Student: The target is a TrbI F-type domain-containing protein from Sphingomonadales, possibly just one domain: MSRELARPREQIVTVRLAETIARFVDAEARAQKDPQEGQARTLAYLKAAEAAVQDMGTGGRVVLVAEAVLAGEVPDATPELERRIAARLSPEKHP

The starting nanobody, numbered sequentially along its chain, is: QVQLVESGGGLVQPGRSLRLSCAASGYILLLFGMAWYRQAPGKQRELVASISSDGSTNYADSVKGRFTISRDNGKNTVYLQMNSLKPEDTAVYYCNVIGINYWGQGTQVTVSS

Structure prediction before any mutation:
């Protein structure tokens, strides 16, 4: 019984969320696509990013924006964020 | 889950007030500044007011002293208080997420006697 109460380990990681989104926005601007389709892609991206962050925060892990760290070394999980976003935007059939 | 919904528009007489709301769903939008634009028929959209993520505000000269932008992060909502309304303020008002160019559907404001 007592071991269950001694188990919580919060792993704190950071992500560069604003930079990640900015890279997407910059890429959209360079593509010079139809503005209405660009807004739909931006919405899909934001939904994927929010869902990816939620998934990363499961299992006892706390996800912070990189700007929240004032001191100390915290693992940078931005590559994981990017992989999760890409996976959610992949042409995997949903219907 | 990520969307912007404008509300608070309507028909009012000159000199009256309206308060527009832009409700954002999705916590990710809290990372960005928000702006109000307006577009009258046949004209380009123009910036009315903006509030950055740190709370700094900016206003078009035509609305300074009459309009106030504010943000309630607890409700994830940005407001535009519009006082001393004039017929020239008649337009569709849009909220916009600064930096990612994401827009709401707009709310009509009509100032007429």
């Amino acid at each position: 019984m007592s071991r269950e109460l001694a188990r919580p380990r919060e792993q704190i990681v950071t992500v560069r969320l604003a930079e990640t989104i900015a890279r997407f926005v910059d890429a959209e601007a360079r593509a010079q696509k139809d503005p209405q389709e660009g807004q739909a892609r931006t919405l899909a991206y934001l939904k994927a990013a929010e869902a990816a962050v939620q998934d990363m925060g499961t299992g006892g892990r706390v996800v912070l924006v990189a700007e929240a760290v004032l001191a100390g070394e915290v693992p940078d999980a931005t590559p994981e964020l990017e992989r999760r976003i890409a996976a959610r935007l992949s042409p995997e059939k949903h219907p | 889950q990520v969307q912007l919904v404008e509300s608070g528009g309507g028909l009012v007489q000159p000199g009256r007030s309206l308060r527009l709301s832009c409700a954002a769903s999705g916590y990710i939008l809290l990372l960005f500044g928000m702006a109000w634009y307006r577009q009258a028929p046949g004209k380009q959209r123009e910036l009315v007011a903006s509030i950055s993520s740190d709370g700094s505000t900016n206003y078009a000269d035509s609305v300074k002293g009459r309009f106030t932008i504010s943000r309630d992060n607890g409700k994830n909502t940005v407001y535009l208080q519009m006082n001393s309304l004039k017929p020239e303020d008649t337009a569709v008002y849009y909220c916009n997420v600064i930096g990612i160019n994401y827009w709401g559907q707009g709310t009509q404001v009509t100032v007429s006697s």

How does it sit?

Tutor: All structures and outcomes here are computed predictions, judged at the interface, not measurements. The nanobody lies against a helical, largely hydrophobic surface. In CDR1, Y27 hydrogen-bonds with target E50, I28 rests on target L17, I21 and A49, L31 meets L17, and F32 meets I21. In CDR3, I100 covers target V25 and L46, and Y102 lies against Q39 and L43. From the framework, V2 touches target L43, L46 and K47, and the W103 backbone hydrogen-bonds to Q39.

Student: The first step is I98P+G99R in CDR3. I98 has no steady target contact, and G99 only grazes target V25. What happens?

Tutor: Predicted affinity rises, and both swaps enter the parent sequence, the best design so far, on which each step builds. P98 stays off the target, while R99 brushes target A22 and V25. Binder I28 gains target L46, and binder F32 gains A18. Proline may stiffen the loop and adjust the fit, but this step cannot separate the two swaps.

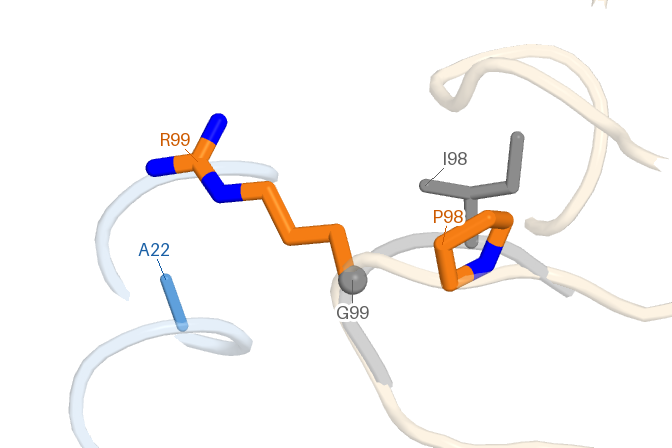
G99R and I98P near target A22, with old side chains gray, new ones orange and target residues blue. Only one of the repeated predictions is pictured each time, with dashes for its possible hydrogen bonds; only those that persist from model to model count as bonds in the text.

Student: What about I28K+R99E? I28 now touches target L17, I21, L46, A49 and E50, and R99 skims A22 and V25.

Tutor: The pair is predicted to be severely damaging, and no reliable pose emerges. Lysine probably brings charge into a hydrophobic patch, while glutamate may be repelled by target D26. Either could be responsible.

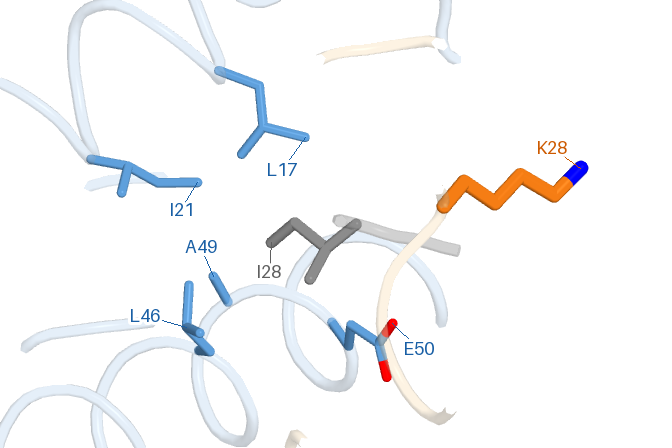
I28K overlaid on the parent's pose, with target L17, I21, L46, A49 and E50.

Student: F32 rests on target A18 and I21. How does F32P fare?

Tutor: Predicted affinity falls, so F32 stays. The variant cannot be placed with confidence. Proline removes the aromatic ring and restricts the backbone, which may distort CDR1.

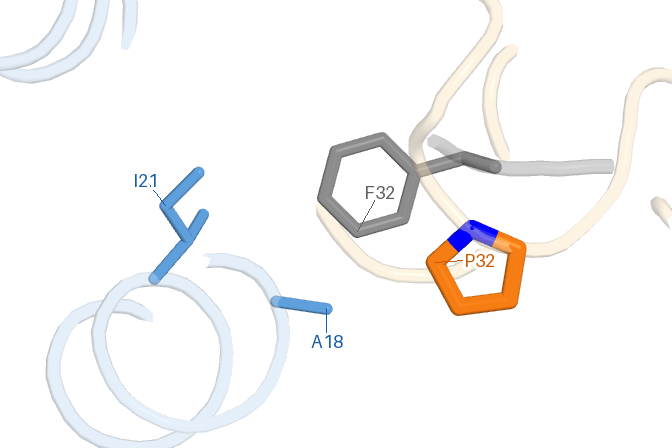
F32P overlaid on the parent's pose, with target A18 and I21.

Student: And S53I, in CDR2, where serine makes no lasting contact with the target?

Tutor: That swap is predicted to be advantageous and joins the parent sequence. I53 makes no lasting contact either, so the contacts do not explain the gain.

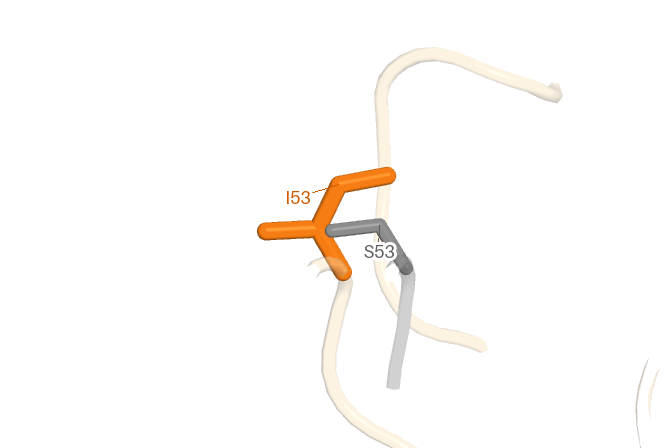
S53I, with no target residue close enough to draw.

Student: L31 lies against target L17 and A18. What does L31W do?

Tutor: Predicted affinity falls sharply, and the nanobody has no convincing placement. Tryptophan is hydrophobic too, but its double ring is probably too bulky here.

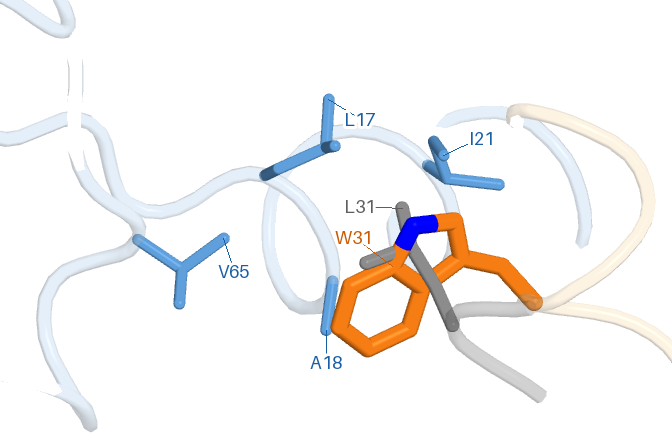
L31W beside target L17, A18, I21 and V65.

Student: I28 touches target L17, I21, L46, A49 and E50. What about I28V?

Tutor: It is predicted to be damaging. V28 keeps target I21, L46 and E50, with a backbone hydrogen bond to E50, but loses L17 and A49. The shorter side chain seems to give up packing without enough in return.

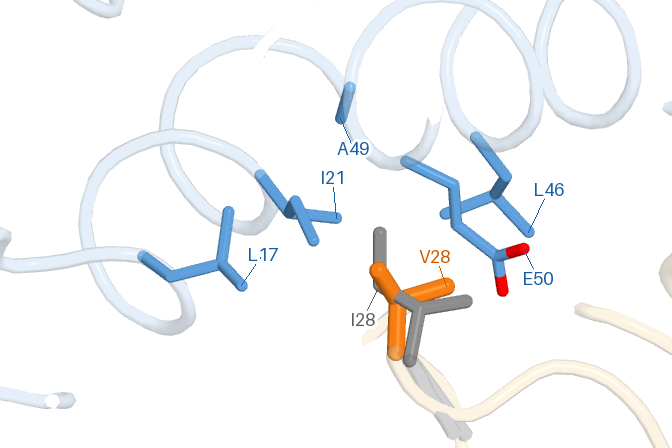
I28V among target L17, I21, L46, A49 and E50.

Student: And I28T, starting from those same isoleucine contacts?

Tutor: Predicted affinity rises, and T28 is carried forward. It packs against target I21 and E50, and hydrogen-bonds to E50 through both backbone and side chain. Threonine is about the size of valine, so its hydroxyl, pairing with the glutamate, probably makes the difference.

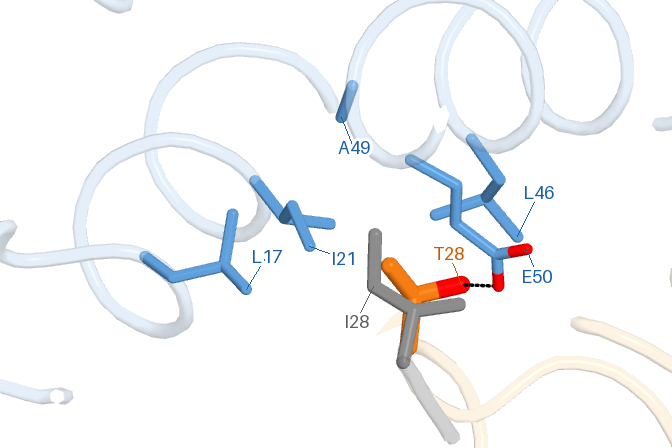
I28T among target L17, I21, L46, A49 and E50.

Student: Y102 now spans target Q39, T42, L43 and L46. What comes of Y102S?

Tutor: A large fall in predicted affinity, with no dependable pose. Serine retains a hydroxyl but presumably cannot cover the stretch of helix that the ring does.

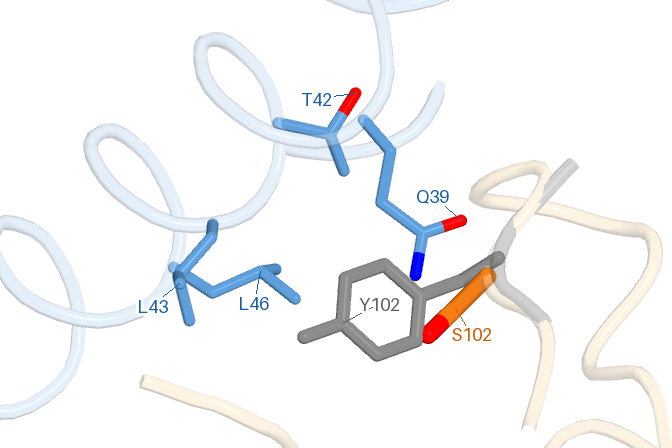
Y102S overlaid on the parent's pose, with target Q39, T42, L43 and L46.

Student: I100 sits against target V25 and L46. How about I100Y?

Tutor: This is predicted to be highly damaging, and the complex is left uncertain. The space between those target side chains may suit a compact aliphatic group better than a long ring with a polar tip.

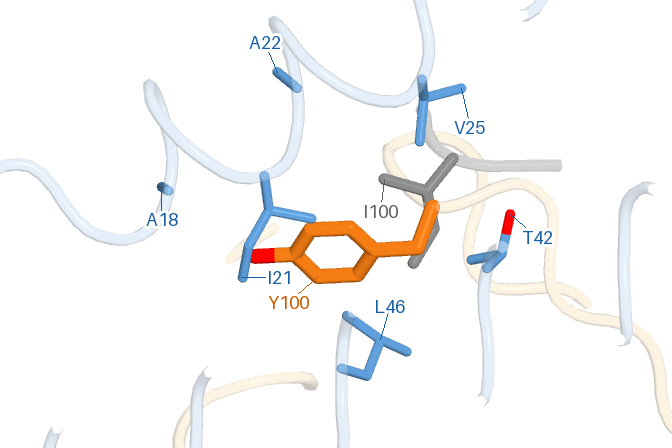
I100Y overlaid on the parent's pose, with target A18, I21, A22, V25, T42 and L46.

Student: Next is T28L+P98I. T28 touches target I21 and bonds to E50, while P98 has no steady contact.

Tutor: Predicted affinity falls steeply. L28 touches only target L46, and binder Y102 loses T42 and L46. Losing the bonds to E50 probably hurts, and removing proline may loosen CDR3, but their shares are unknown.

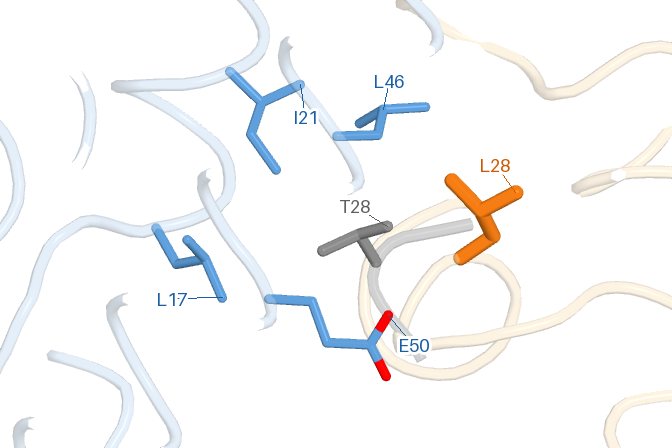
T28L with target L17, I21, L46 and E50.

Student: What if T28M alone replaces that threonine on target I21 and E50?

Tutor: It is predicted to be strongly damaging. M28 reaches target L17, L46, A49 and E50, and CDR3 gains contacts, including a backbone hydrogen bond from N101 to target Q39. However, threonine's bonds to E50 vanish, as does the one from binder Y27's backbone. Binder V2 also loses L46, and F32 loses A18. The added packing apparently cannot repay those losses.

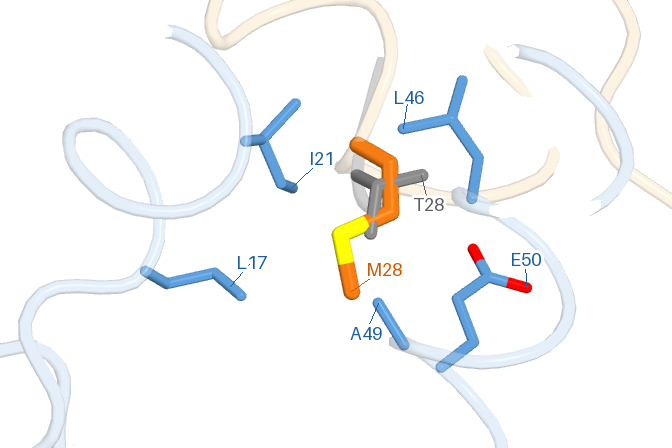
T28M with target L17, I21, L46, A49 and E50.

Student: How does L29F+I100H fare? L29 just grazes target L46, and I100 rests on V25 and L46.

Tutor: Predicted affinity falls a long way, and no trustworthy pose is found. Histidine's polar ring probably suits that hydrophobic spot poorly, though the bulkier F29 could contribute.

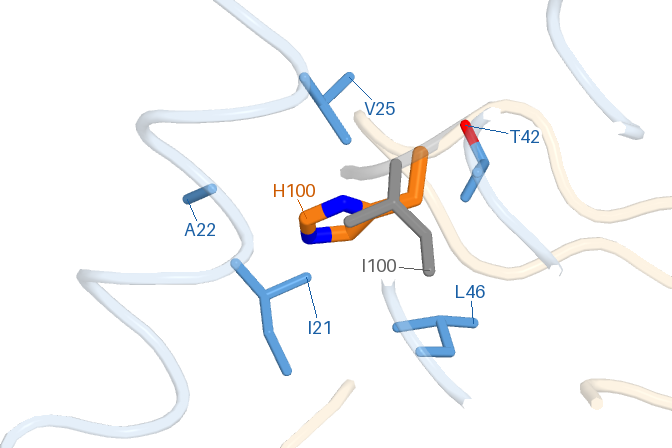
I100H overlaid on the parent's pose, with target I21, A22, V25, T42 and L46.

Student: And L31F+Y102H? L31 meets target L17 and A18, and Y102 covers Q39, T42, L43 and L46.

Tutor: Together they are predicted to be very damaging. F31 keeps leucine's partners and adds target V65, but H102 holds only L43. Contacts shift elsewhere too: binder Y27 and F32 gain target L46 as V2 loses it, and Y27 loses its packing and its backbone's bond to E50. The smaller ring at 102, the larger one at 31, or both may shift the nanobody's seating.

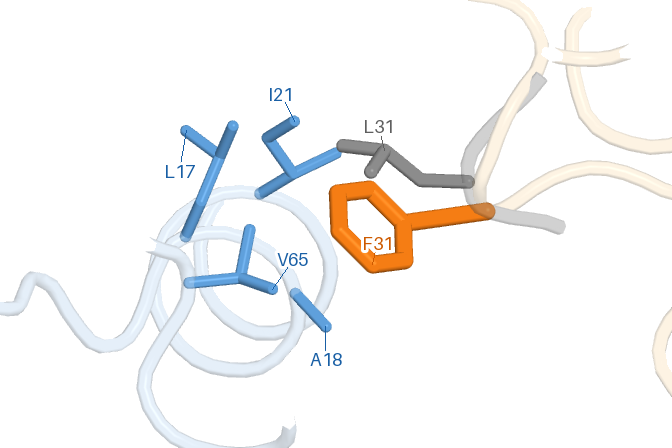
L31F beside target L17, A18, I21 and V65.

Student: What about L29G+Y102D? L29 skims target L46, and Y102 lies along the helix from Q39 to L46.

Tutor: Predicted affinity falls heavily, leaving no clear binding arrangement. Aspartate puts a short, charged group by the target's leucines, a likely mismatch, and glycine may also make CDR1 floppier.

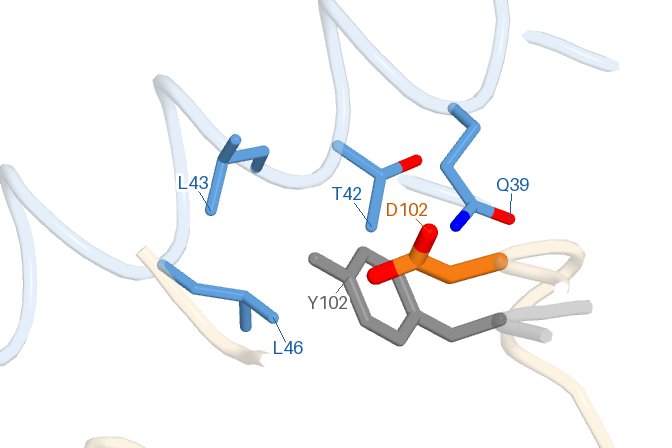
Y102D overlaid on the parent's pose, with target Q39, T42, L43 and L46.

Student: Then F32Y+R99K. F32 touches target A18 and I21. In the current parent sequence, R99 rests on target A22 and forms a salt bridge with D26.

Tutor: This step is predicted to be damaging. Y32 keeps its packing and hydrogen-bonds to the backbone of target A18, while K99 keeps A22 but lacks the salt bridge. Binder I100 gains target I21 and A22, and Y102 loses L46. The missing bridge may outweigh the gains, though neither swap is tested alone.

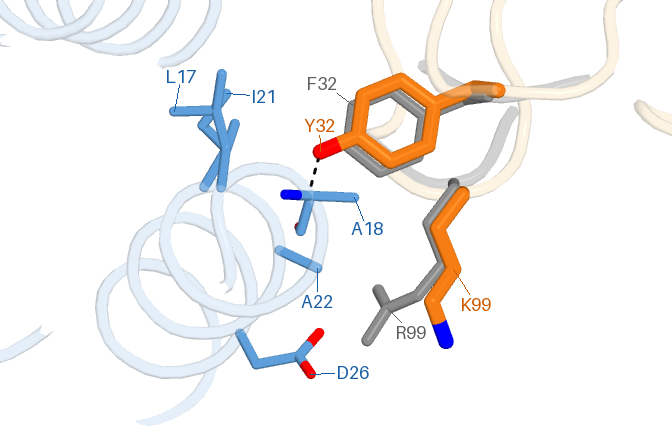
F32Y and R99K with target L17, A18, I21, A22 and D26.

Student: R99G restores the starting residue where arginine meets target A22 and D26. What follows?

Tutor: Predicted affinity falls sharply, and the pose becomes unreliable. This isolates arginine's importance in the current parent sequence, plausibly through its salt bridge, although glycine's flexibility could matter as well.

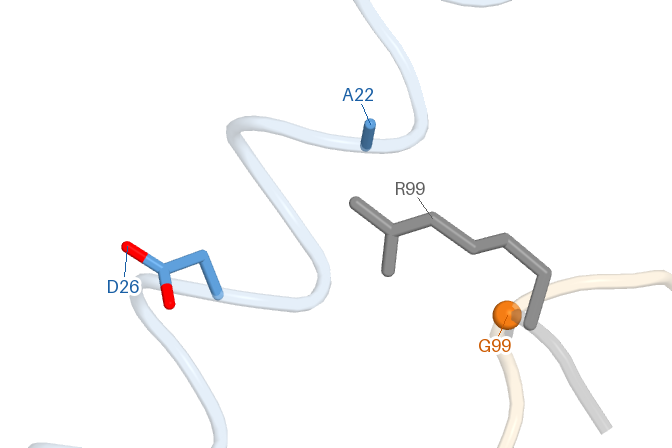
R99G beside target A22 and D26.

Student: What of L29G+I100P, with L29 lightly touching target L46 and I100 against V25 and L46?

Tutor: The combination is predicted to be severely damaging, with no settled placement. Proline may bend CDR3 and sacrifice isoleucine's packing, but the glycine's effect cannot be separated out.

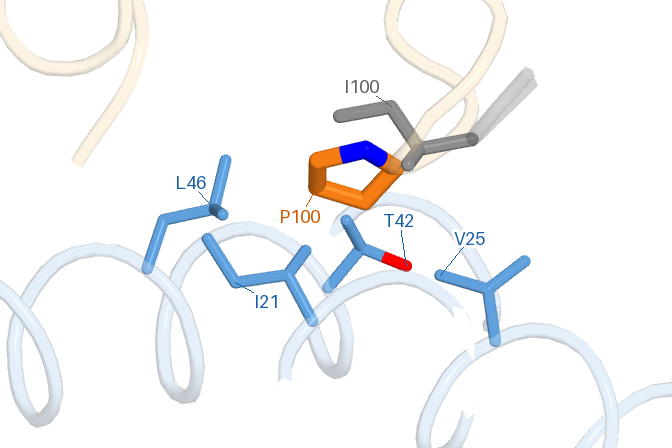
I100P overlaid on the parent's pose, with target I21, V25, T42 and L46.

Student: And T28F, where threonine touches target I21 and hydrogen-bonds to E50?

Tutor: Predicted affinity falls far. F28 spreads over target L17, I21, A49, E50 and V53 but makes no hydrogen bond to E50. Binder Y27's backbone loses its bond there too, and Y102 loses target T42 and L46. As with methionine, bulk seems to disturb the polar contacts.

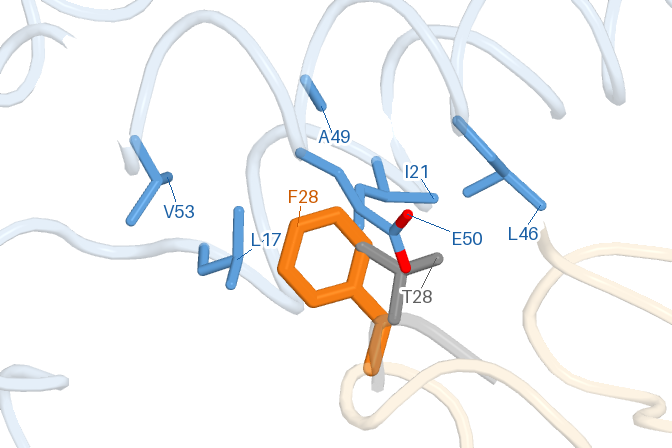
T28F with target L17, I21, L46, A49, E50 and V53.

Student: Which design comes out best overall?

Tutor: The one carrying I28T+S53I+I98P+G99R: QVQLVESGGGLVQPGRSLRLSCAASGYTLLLFGMAWYRQAPGKQRELVASISIDGSTNYADSVKGRFTISRDNGKNTVYLQMNSLKPEDTAVYYCNVPRINYWGQGTQVTVSS

Its predicted affinity is far above that of the start, and its modelled interface is moderately confident.

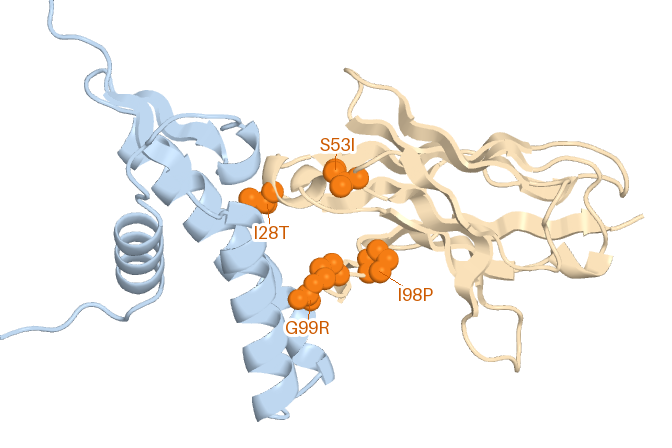
The whole final complex, target pale blue and binder pale orange, with side chains that differ from the start as orange spheres.

Student: So what does this target want from a binder?

Tutor: The predictions favor closely fitted hydrophobic packing flanked by polar anchors. The packing comes from L31 on target L17 and A18, aromatic F32 on A18 and I21, aliphatic I100 on V25 and L46, and the broad Y102 ring across Q39, T42, L43 and L46, supported by framework V2. For anchors, they favor Y27 and a small, hydroxyl-bearing T28 at target E50, arginine at 99 reaching target D26, and the W103 backbone at target Q39. Binder I53 and P98 are retained without steady contacts, and proline's own contribution is unresolved.

The predictions disfavor long or bulky side chains at binder position 28, tryptophan at 31, proline at 32, glycine at 99, tyrosine at 100 and serine at 102. Paired swaps also cast doubt on charge at 28, histidine or proline at 100, and histidine or aspartate at 102. Touching more of this target does not appear to help when it costs the bonds to E50 or D26.